A nanobody against a Bradyrhizobium HEPN domain protein

The starting design is a nanobody that sits against a stretch of loops and short helices on pEK499-p136, a HEPN domain-containing protein from Bradyrhizobium. All structures and outcomes here are computed predictions, and none has been checked in the laboratory.

Target: MKVLDTWVSYSDLARLIEQDTSWFSITADFVLNQLHALIRVPYELLDDYCEDYDRSSPGSRMVKKLRDADWYEYARVIRNTVSHNFRFDFSRYKPEKFPITWRGISLTPDLDGKTITFESFWHKSGYELFVVMRDFARDLPE

Starting nanobody: QVQLVETGGGLVQPGGSLRLSCTASGFLGDIKFATWYRQAPGKQRELVAVISKSGDSTNYTDSVRGRFTISRDNTKNMVYLQMNSLKPEDTAVYYCNVKSAGSWGQGTQVTVSS

The predicted pose of the binder on its target:
């Protein structure tokens, strides 16, 4: 499956970034743009795959399994932020959405309009978010 | 840029009540969320309550649900937190926040002790 091959490539990149951030004496913009490859694309591949699977397999509930994962809502908010020029946009959220918490990190209304940063995000939760998405992908039916 | 001033804190016995007020120094007309946070000594600031622009939708952290009520008066640029049945674990500095305020206010101290 082409999806699984893609995840192997991303695993190597994620591991490299996690192991040695001093190796990345490069602009913050370059490091931040890697979130497209490490968060946005993996998230969208999972979403698309699960929808396609349910469409072609009557009785399947892969979309539900994906959305029930404890990381899913956190990942969705981060993906939306990356897709919107790395700025949080809660314009369509209702109070009932808050807080969005995963592994001790909470997304709260005070973030609205603020820029996500690679250093604070990746070292606190970003690598672990990539890993749980990769592990979910490994368990997908072929 | 909006400045926020929190008032209404104080010392109160367990089971008591306080009403916190948040005064904004600027226009709040299109502010989507108004929120209350609190920070106890040695802990991270946490969300307490959030209210929508119109006031018709709210949410609360579980530890205060049923005891605290957030409200807003957009004509006066005010946000309120009614706190009933106060417990010692509610002791904290309370902060209000609105989108694009730029900075946190000084907060108002709430102390619940016998």
């Amino acid at each position: 499956m082409k999806v699984l091959d893609t995840w192997v490539s991303y695993s190597d990149l994620a591991r490299l970034i996690e192991q040695d951030t001093s190796w990345f004496s490069i602009t913050a913009d370059f490091v931040l743009n890697q979130l497209h490859a490490l968060i946005r694309v993996p998230y969208e591949l999972l979403d698309d795959y699960c929808e396609d699977y349910d469409r072609s397999s009557p009785g399947s509930r892969m979309v539900k399994k994906l959305r029930d994962a404890d990381w899913y809502e956190y990942a969705r908010v981060i993906r939306n932020t990356v897709s919107h020029n790395f700025r949080f946009d809660f314009s369509r959220y209702k109070p009932e959405k808050f807080p969005i918490t995963w592994r001790g990190i909470s997304l709260t209304p005070d973030l609205d309009g603020k820029t996500i940063t690679f250093e604070s995000f990746w070292h606190k939760s970003g690598y672990e978010l990539f890993v749980v998405m990769r592990d979910f992908a490994r368990d997908l039916p072929e | 840029q909006v400045q926020l001033v929190e008032t209404g804190g104080g010392l109160v016995q367990p089971g008591g009540s306080l009403r916190l007020s948040c005064t904004a120094s600027g226009f709040l007309g299109d502010i989507k969320f108004a929120t209350w946070y609190r920070q106890a000594p040695g802990k991270q600031r946490e969300l307490v309550a959030v209210i929508s622009k119109s006031g018709d939708s709210t949410n609360y952290t579980d530890s205060v649900r049923g005891r605290f009520t957030i409200s807003r008066d957009n004509t006066k640029n005010m946000v309120y937190l009614q706190m009933n049945s106060l417990k010692p674990e509610d002791t904290a500095v309370y902060y209000c926040n609105v989108k694009s305020a730029g900075s946190w206010g000084q907060g108002t101290q709430v102390t619940v002790s016998s």

Numbering is sequential along each chain, without an antibody scheme. The binder's CDR2 gathers around target P95, while F33 in CDR1 lies between that proline and target P109. Binder framework residues also take part: L47 rests against target F98, P99, T108 and P109, Y37 hydrogen-bonds to target D110, and W104 leans on the same aspartate.

Each mutant is compared with the reference, the best design so far. Changes always name binder residues.

What does S57W do in CDR2, where the serine touches target P95 and hydrogen-bonds to E96? Result: predicted binding is much weaker. The mutant has no reliable placement on the target, perhaps because the large, rigid indole is hard to accommodate here.

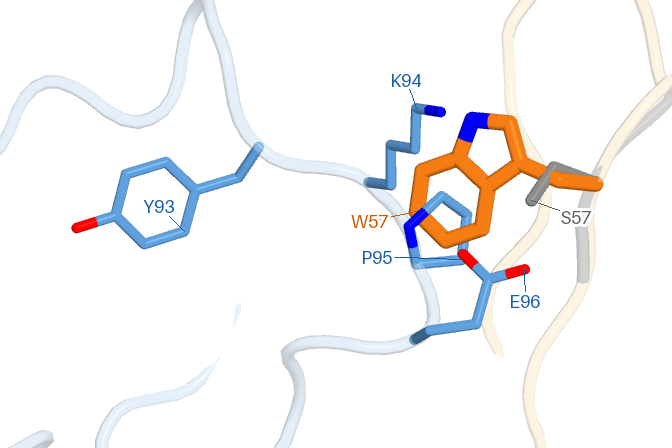
S57W overlaid on the reference pose near target K94, P95 and E96, with the old side chain gray, the new one orange and target residues blue. Only one of the repeated predictions is pictured each time, with dashes for its possible hydrogen bonds; some don't hold up in repeat predictions, and the text doesn't count them.

How do K32R and S52N fare together? K32 in CDR1 touches target S91 and hydrogen-bonds to the backbone of S91 and Y93, while S52 in CDR2 touches P95. Result: predicted binding is about the same. N52 keeps the P95 contact. R32 trades the backbone bonds for a salt bridge to target D112, and binder K99 loses its own bridge to that residue, so gains and losses may cancel.

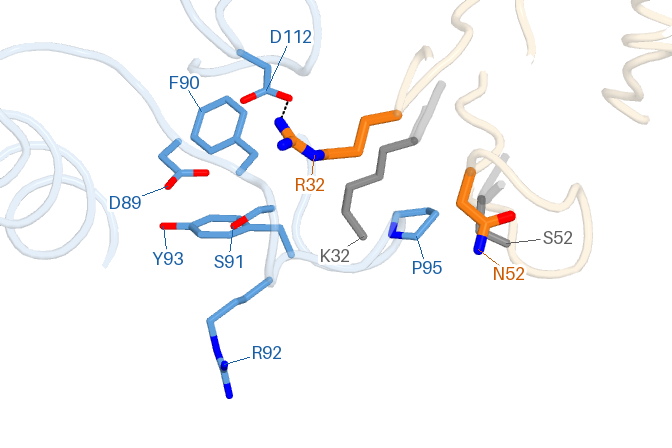
K32R and S52N with target D89, S91, P95 and D112.

What about V50L, which lengthens a CDR2 side chain resting against target P95? Result: the predicted effect is strongly negative, and the pose becomes uncertain. Leucine is hydrophobic like valine, so the likely problem is shape in a tight space.

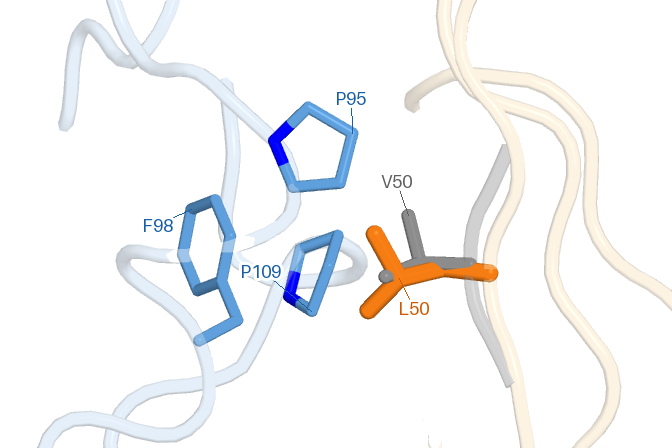
V50L with target P95, F98 and P109.

What happens with T35A and N59R? T35 in CDR1 touches target P109. N59 in CDR2 lies against P95 and E96 and hydrogen-bonds to the backbone of P95 and F98. Result: predicted binding is far weaker, with no dependable pose. Alanine offers less surface, and arginine may be too long to replace the amide's backbone bonds. Either could be responsible.

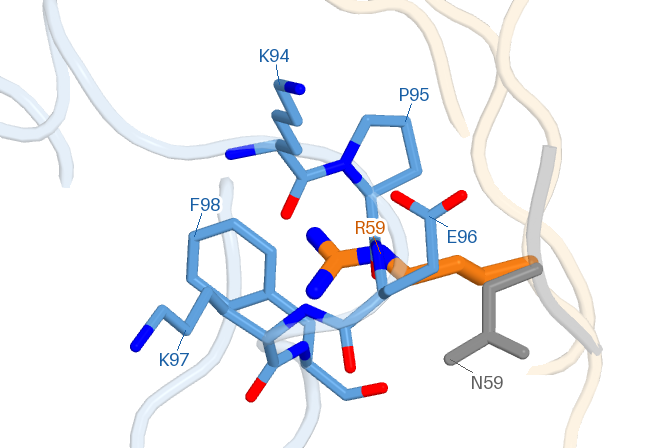
N59R overlaid on the reference pose near target P95, E96 and F98.

What does S52N do alone, at the serine beside target P95? Result: the predicted effect is neutral. Asparagine touches the same proline and finds no new partner, so its amide seems to fit without adding anything.

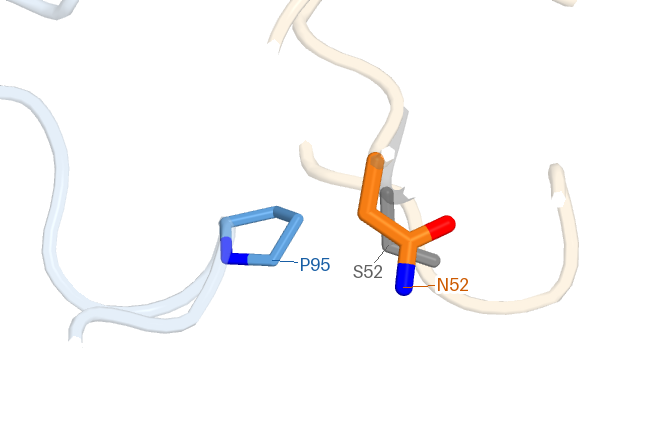
S52N with target P95.

And K32R alone, replacing the lysine that bonds to the backbone of target S91 and Y93? Result: predicted binding hardly moves. Arginine stays against S91 and forms a salt bridge with D112, but gives up the backbone bonds, apparently an even exchange.

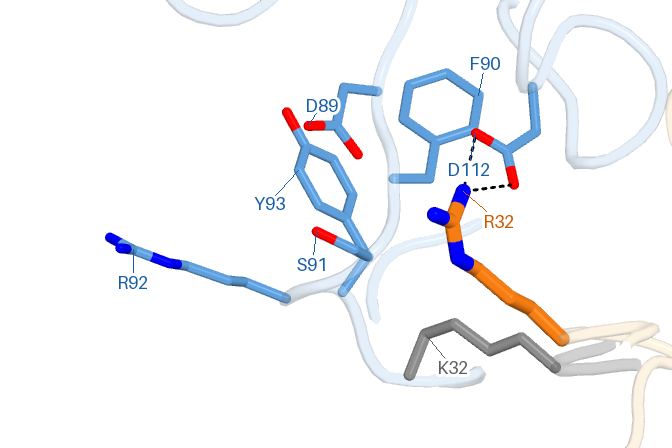
K32R with target S91, Y93 and D112.

How does CDR2 respond to I51L with S52T? I51 only grazes target P95, while S52 rests against it. Result: the predicted effect is strongly negative, and no trustworthy pose emerges. Both changes alter side-chain branching and might shift the loop, but this mutant cannot separate them.

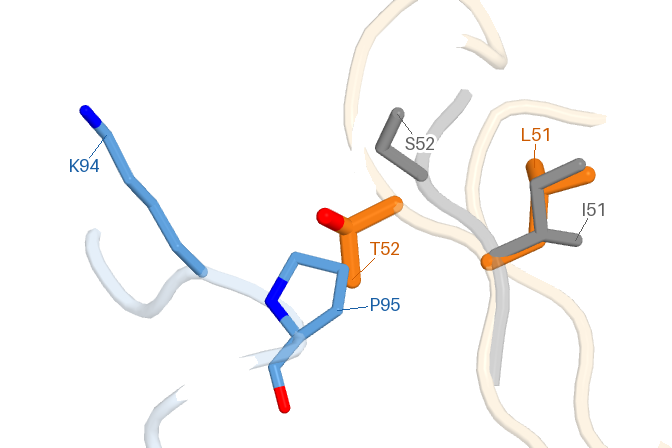
I51L and S52T overlaid on the reference pose near target K94 and P95.

What follows from F33N, at the ring nestled among target Y93, P95, F98 and P109? Result: predicted binding is much weaker, and the nanobody has no settled position. A small polar amide probably cannot fill the space between these aromatic and proline rings.

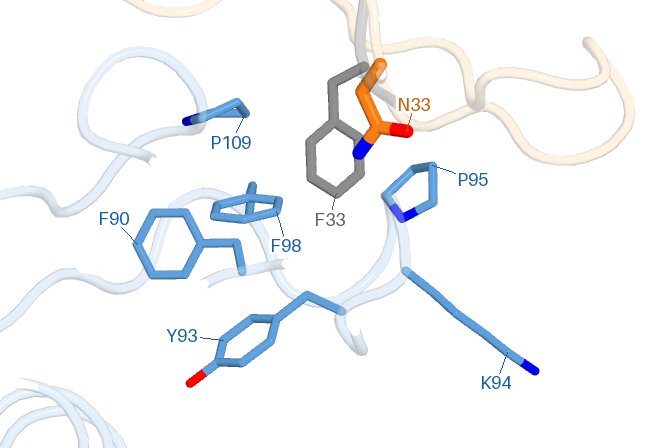
F33N overlaid on the reference pose near target Y93, P95, F98 and P109.

What about S57A with N59H? Both original residues touch target P95, with S57 hydrogen-bonding to E96 and N59 to the backbone of P95 and F98. Result: predicted binding falls sharply, leaving the pose uncertain. Alanine lacks the hydroxyl, and histidine places its polar atoms differently from asparagine. Both mutants replacing N59 have done poorly, though each carries another change.

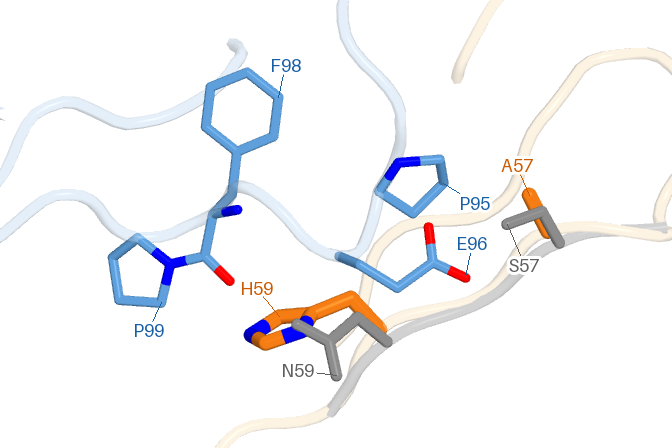
S57A and N59H overlaid on the reference pose near target P95, E96 and F98.

How does V50M combine with S57A? The valine and serine both touch target P95, and the serine also bonds to E96. Result: the predicted effect is strongly negative, with no reliable docking. Methionine may crowd the proline, as leucine seemed to, but S57A could also contribute.

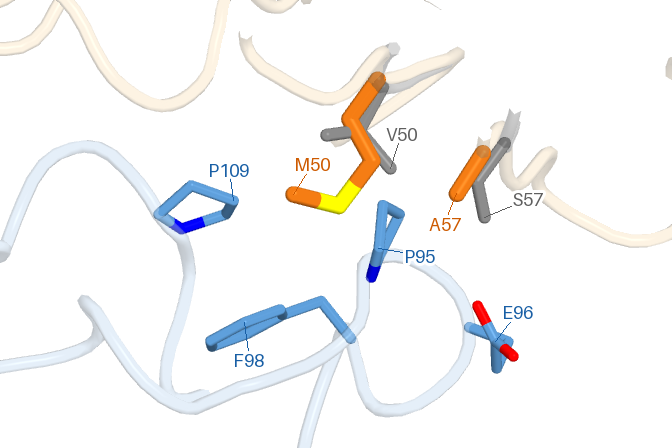
V50M and S57A with target P95, E96, F98 and P109.

What does S52P do to the serine's contact with target P95? Result: predicted binding is far weaker, and no pose is convincing. Since the larger asparagine is tolerated, the likelier cause is proline's restricted backbone and missing amide hydrogen, which may distort CDR2.

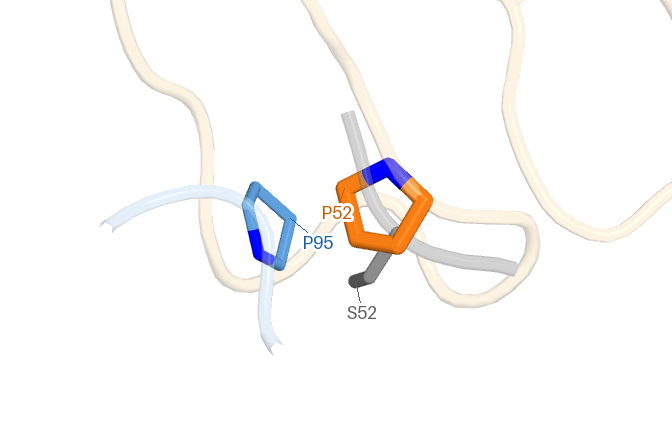
S52P with target P95.

What happens when F33E puts a charge where the ring meets target Y93, P95, F98 and P109? Result: a large negative effect is predicted, again without a dependable pose. Like asparagine, glutamate removes the broad nonpolar surface, and burying its charge would probably add a further cost.

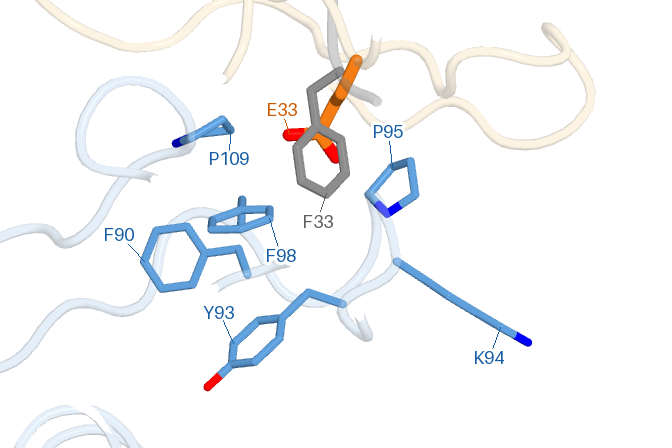
F33E overlaid on the reference pose near target Y93, P95, F98 and P109.

How does K32R fare alongside K99S? K32 bonds to the backbone of target S91 and Y93, and K99 in CDR3 forms a salt bridge with D112. Result: predicted binding is stronger, and this mutant becomes the reference. R32 now bridges to both target D89 and D112, S99 still touches D112, and binder F33 gains contact with target F90.

Because K32R alone is neutral, the gain needs K99S, either by itself or in combination. Removing the lysine plausibly relieves competition between positive side chains and lets arginine settle between the aspartates.

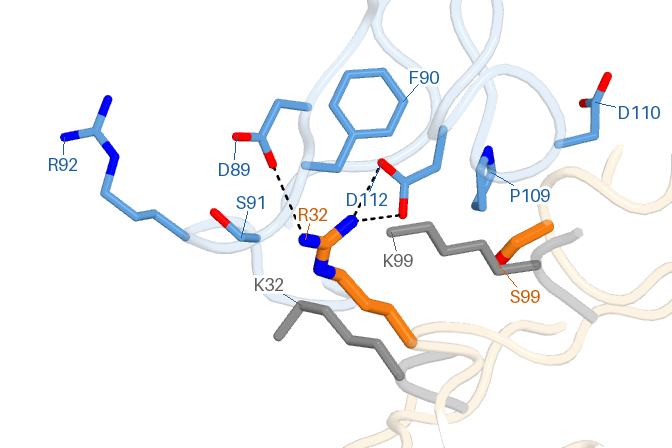
K32R and K99S with target D89, F90, S91 and D112.

What does S100P do in CDR3, where the serine has no lasting contact with the target? Result: the predicted effect is positive, and the change is carried forward with R32 and S99. P100 rests against target D112, and binder S99 gains a hydrogen bond to the backbone of target P109. Proline may hold the short loop in a shape that suits this surface.

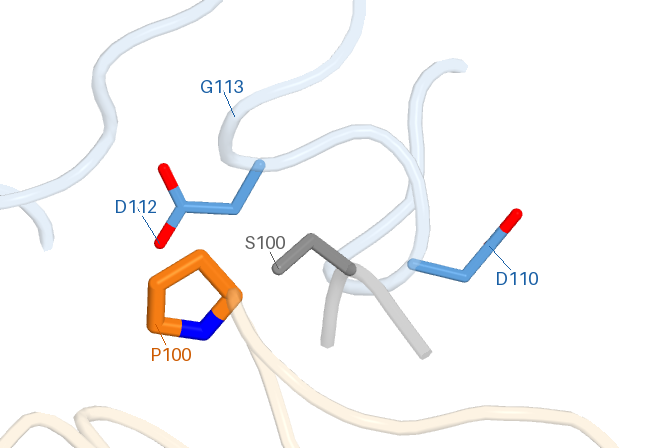
S100P with target D110, D112 and G113.

What about S57L with A101V? S57 touches target P95 and bonds to E96, while A101 in CDR3 makes no consistent contact. Result: predicted binding is essentially unchanged, so the reference stays. L57 lies against target K94 and P95, and V101 finds no steady partner. Binder S99 switches its hydrogen bond from target P109 to D112, and binder T35 loses touch with P109. These shifts appear to balance.

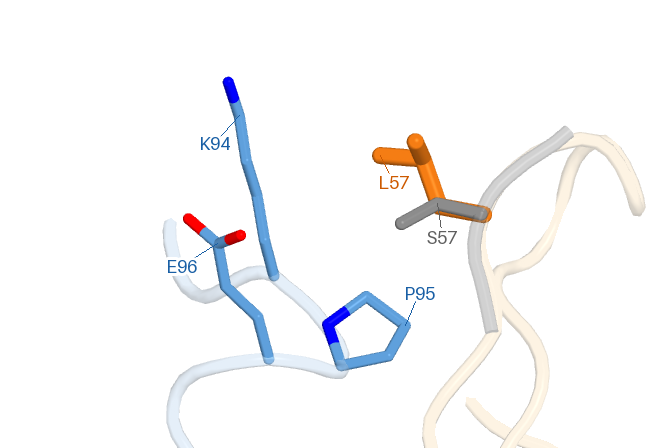
S57L with target K94, P95 and E96.

What does S52T do by itself, adding a methyl group to the serine beside target P95? Result: no clear difference is predicted. Threonine keeps that contact, although binder T35 parts from target P109 and binder S57 loses its bond to E96. This points toward I51L as the trouble in the earlier pair, but the reference has changed since then.

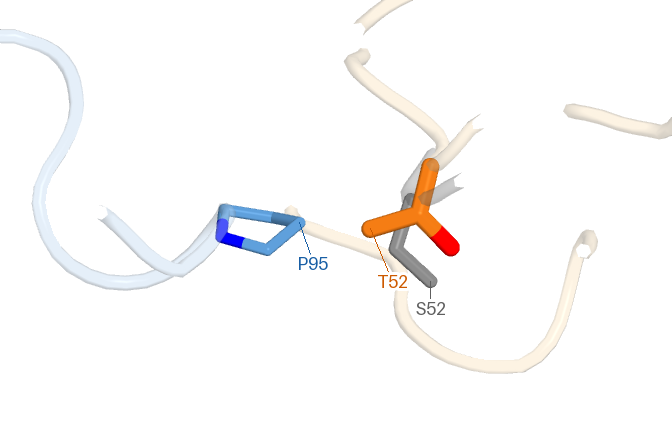
S52T with target P95.

And S57L alone, replacing the hydroxyl that bonds to target E96? Result: predicted binding stays level. Leucine touches target K94 and P95, and this nonpolar contact may offset the lost bond. The bond is dispensable in this reference, so its loss seems an insufficient explanation for the tryptophan outcome.

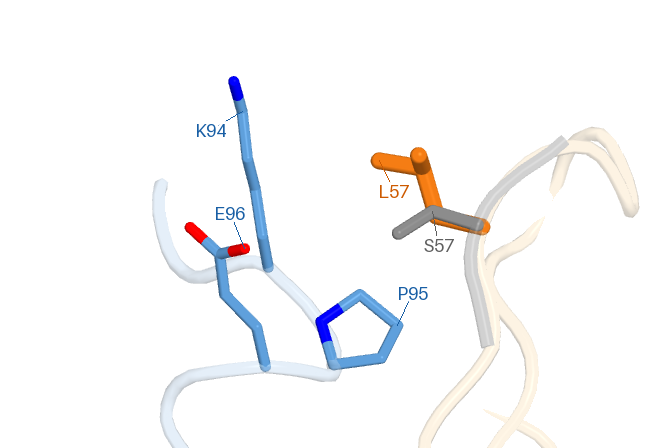
S57L with target K94, P95 and E96.

The best design overall carries K32R, K99S and S100P. Its predicted binding is much stronger than that of the starting design, and the modelled interface is moderately confident.

Final nanobody: QVQLVETGGGLVQPGGSLRLSCTASGFLGDIRFATWYRQAPGKQRELVAVISKSGDSTNYTDSVRGRFTISRDNTKNMVYLQMNSLKPEDTAVYYCNVSPAGSWGQGTQVTVSS

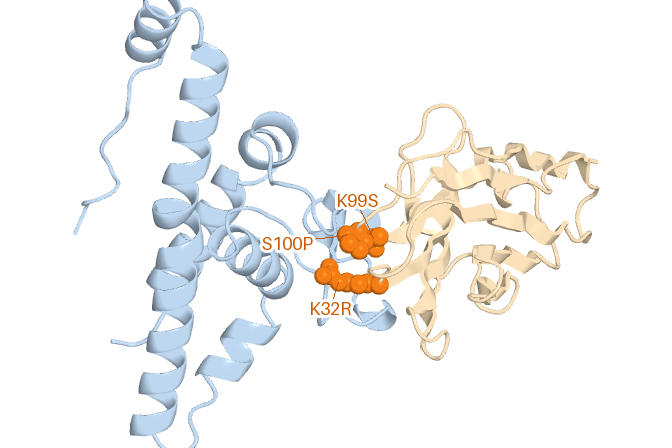
The final complex, with the target pale blue, the binder pale orange and the side chains changed from the start as orange spheres.

On this target, the predictions favor a close nonpolar fit around P95, F98 and P109, provided by an aromatic ring at binder position 33 and a compact valine at 50. At the acidic patch of target D89 and D112, they favor binder arginine 32 paired with a small serine at 99, followed by proline at 100. Binder N59 looks worth keeping for its backbone bonds, although it is never changed alone. Binder Y37, L47 and W104 also carry the modelled interface, but no alternatives are tried.

The predictions allow serine, asparagine or threonine at binder position 52, and serine or leucine at 57. They argue against polar or charged replacements for F33, longer side chains at 50, proline at 52 and tryptophan at 57, and they suggest caution with I51.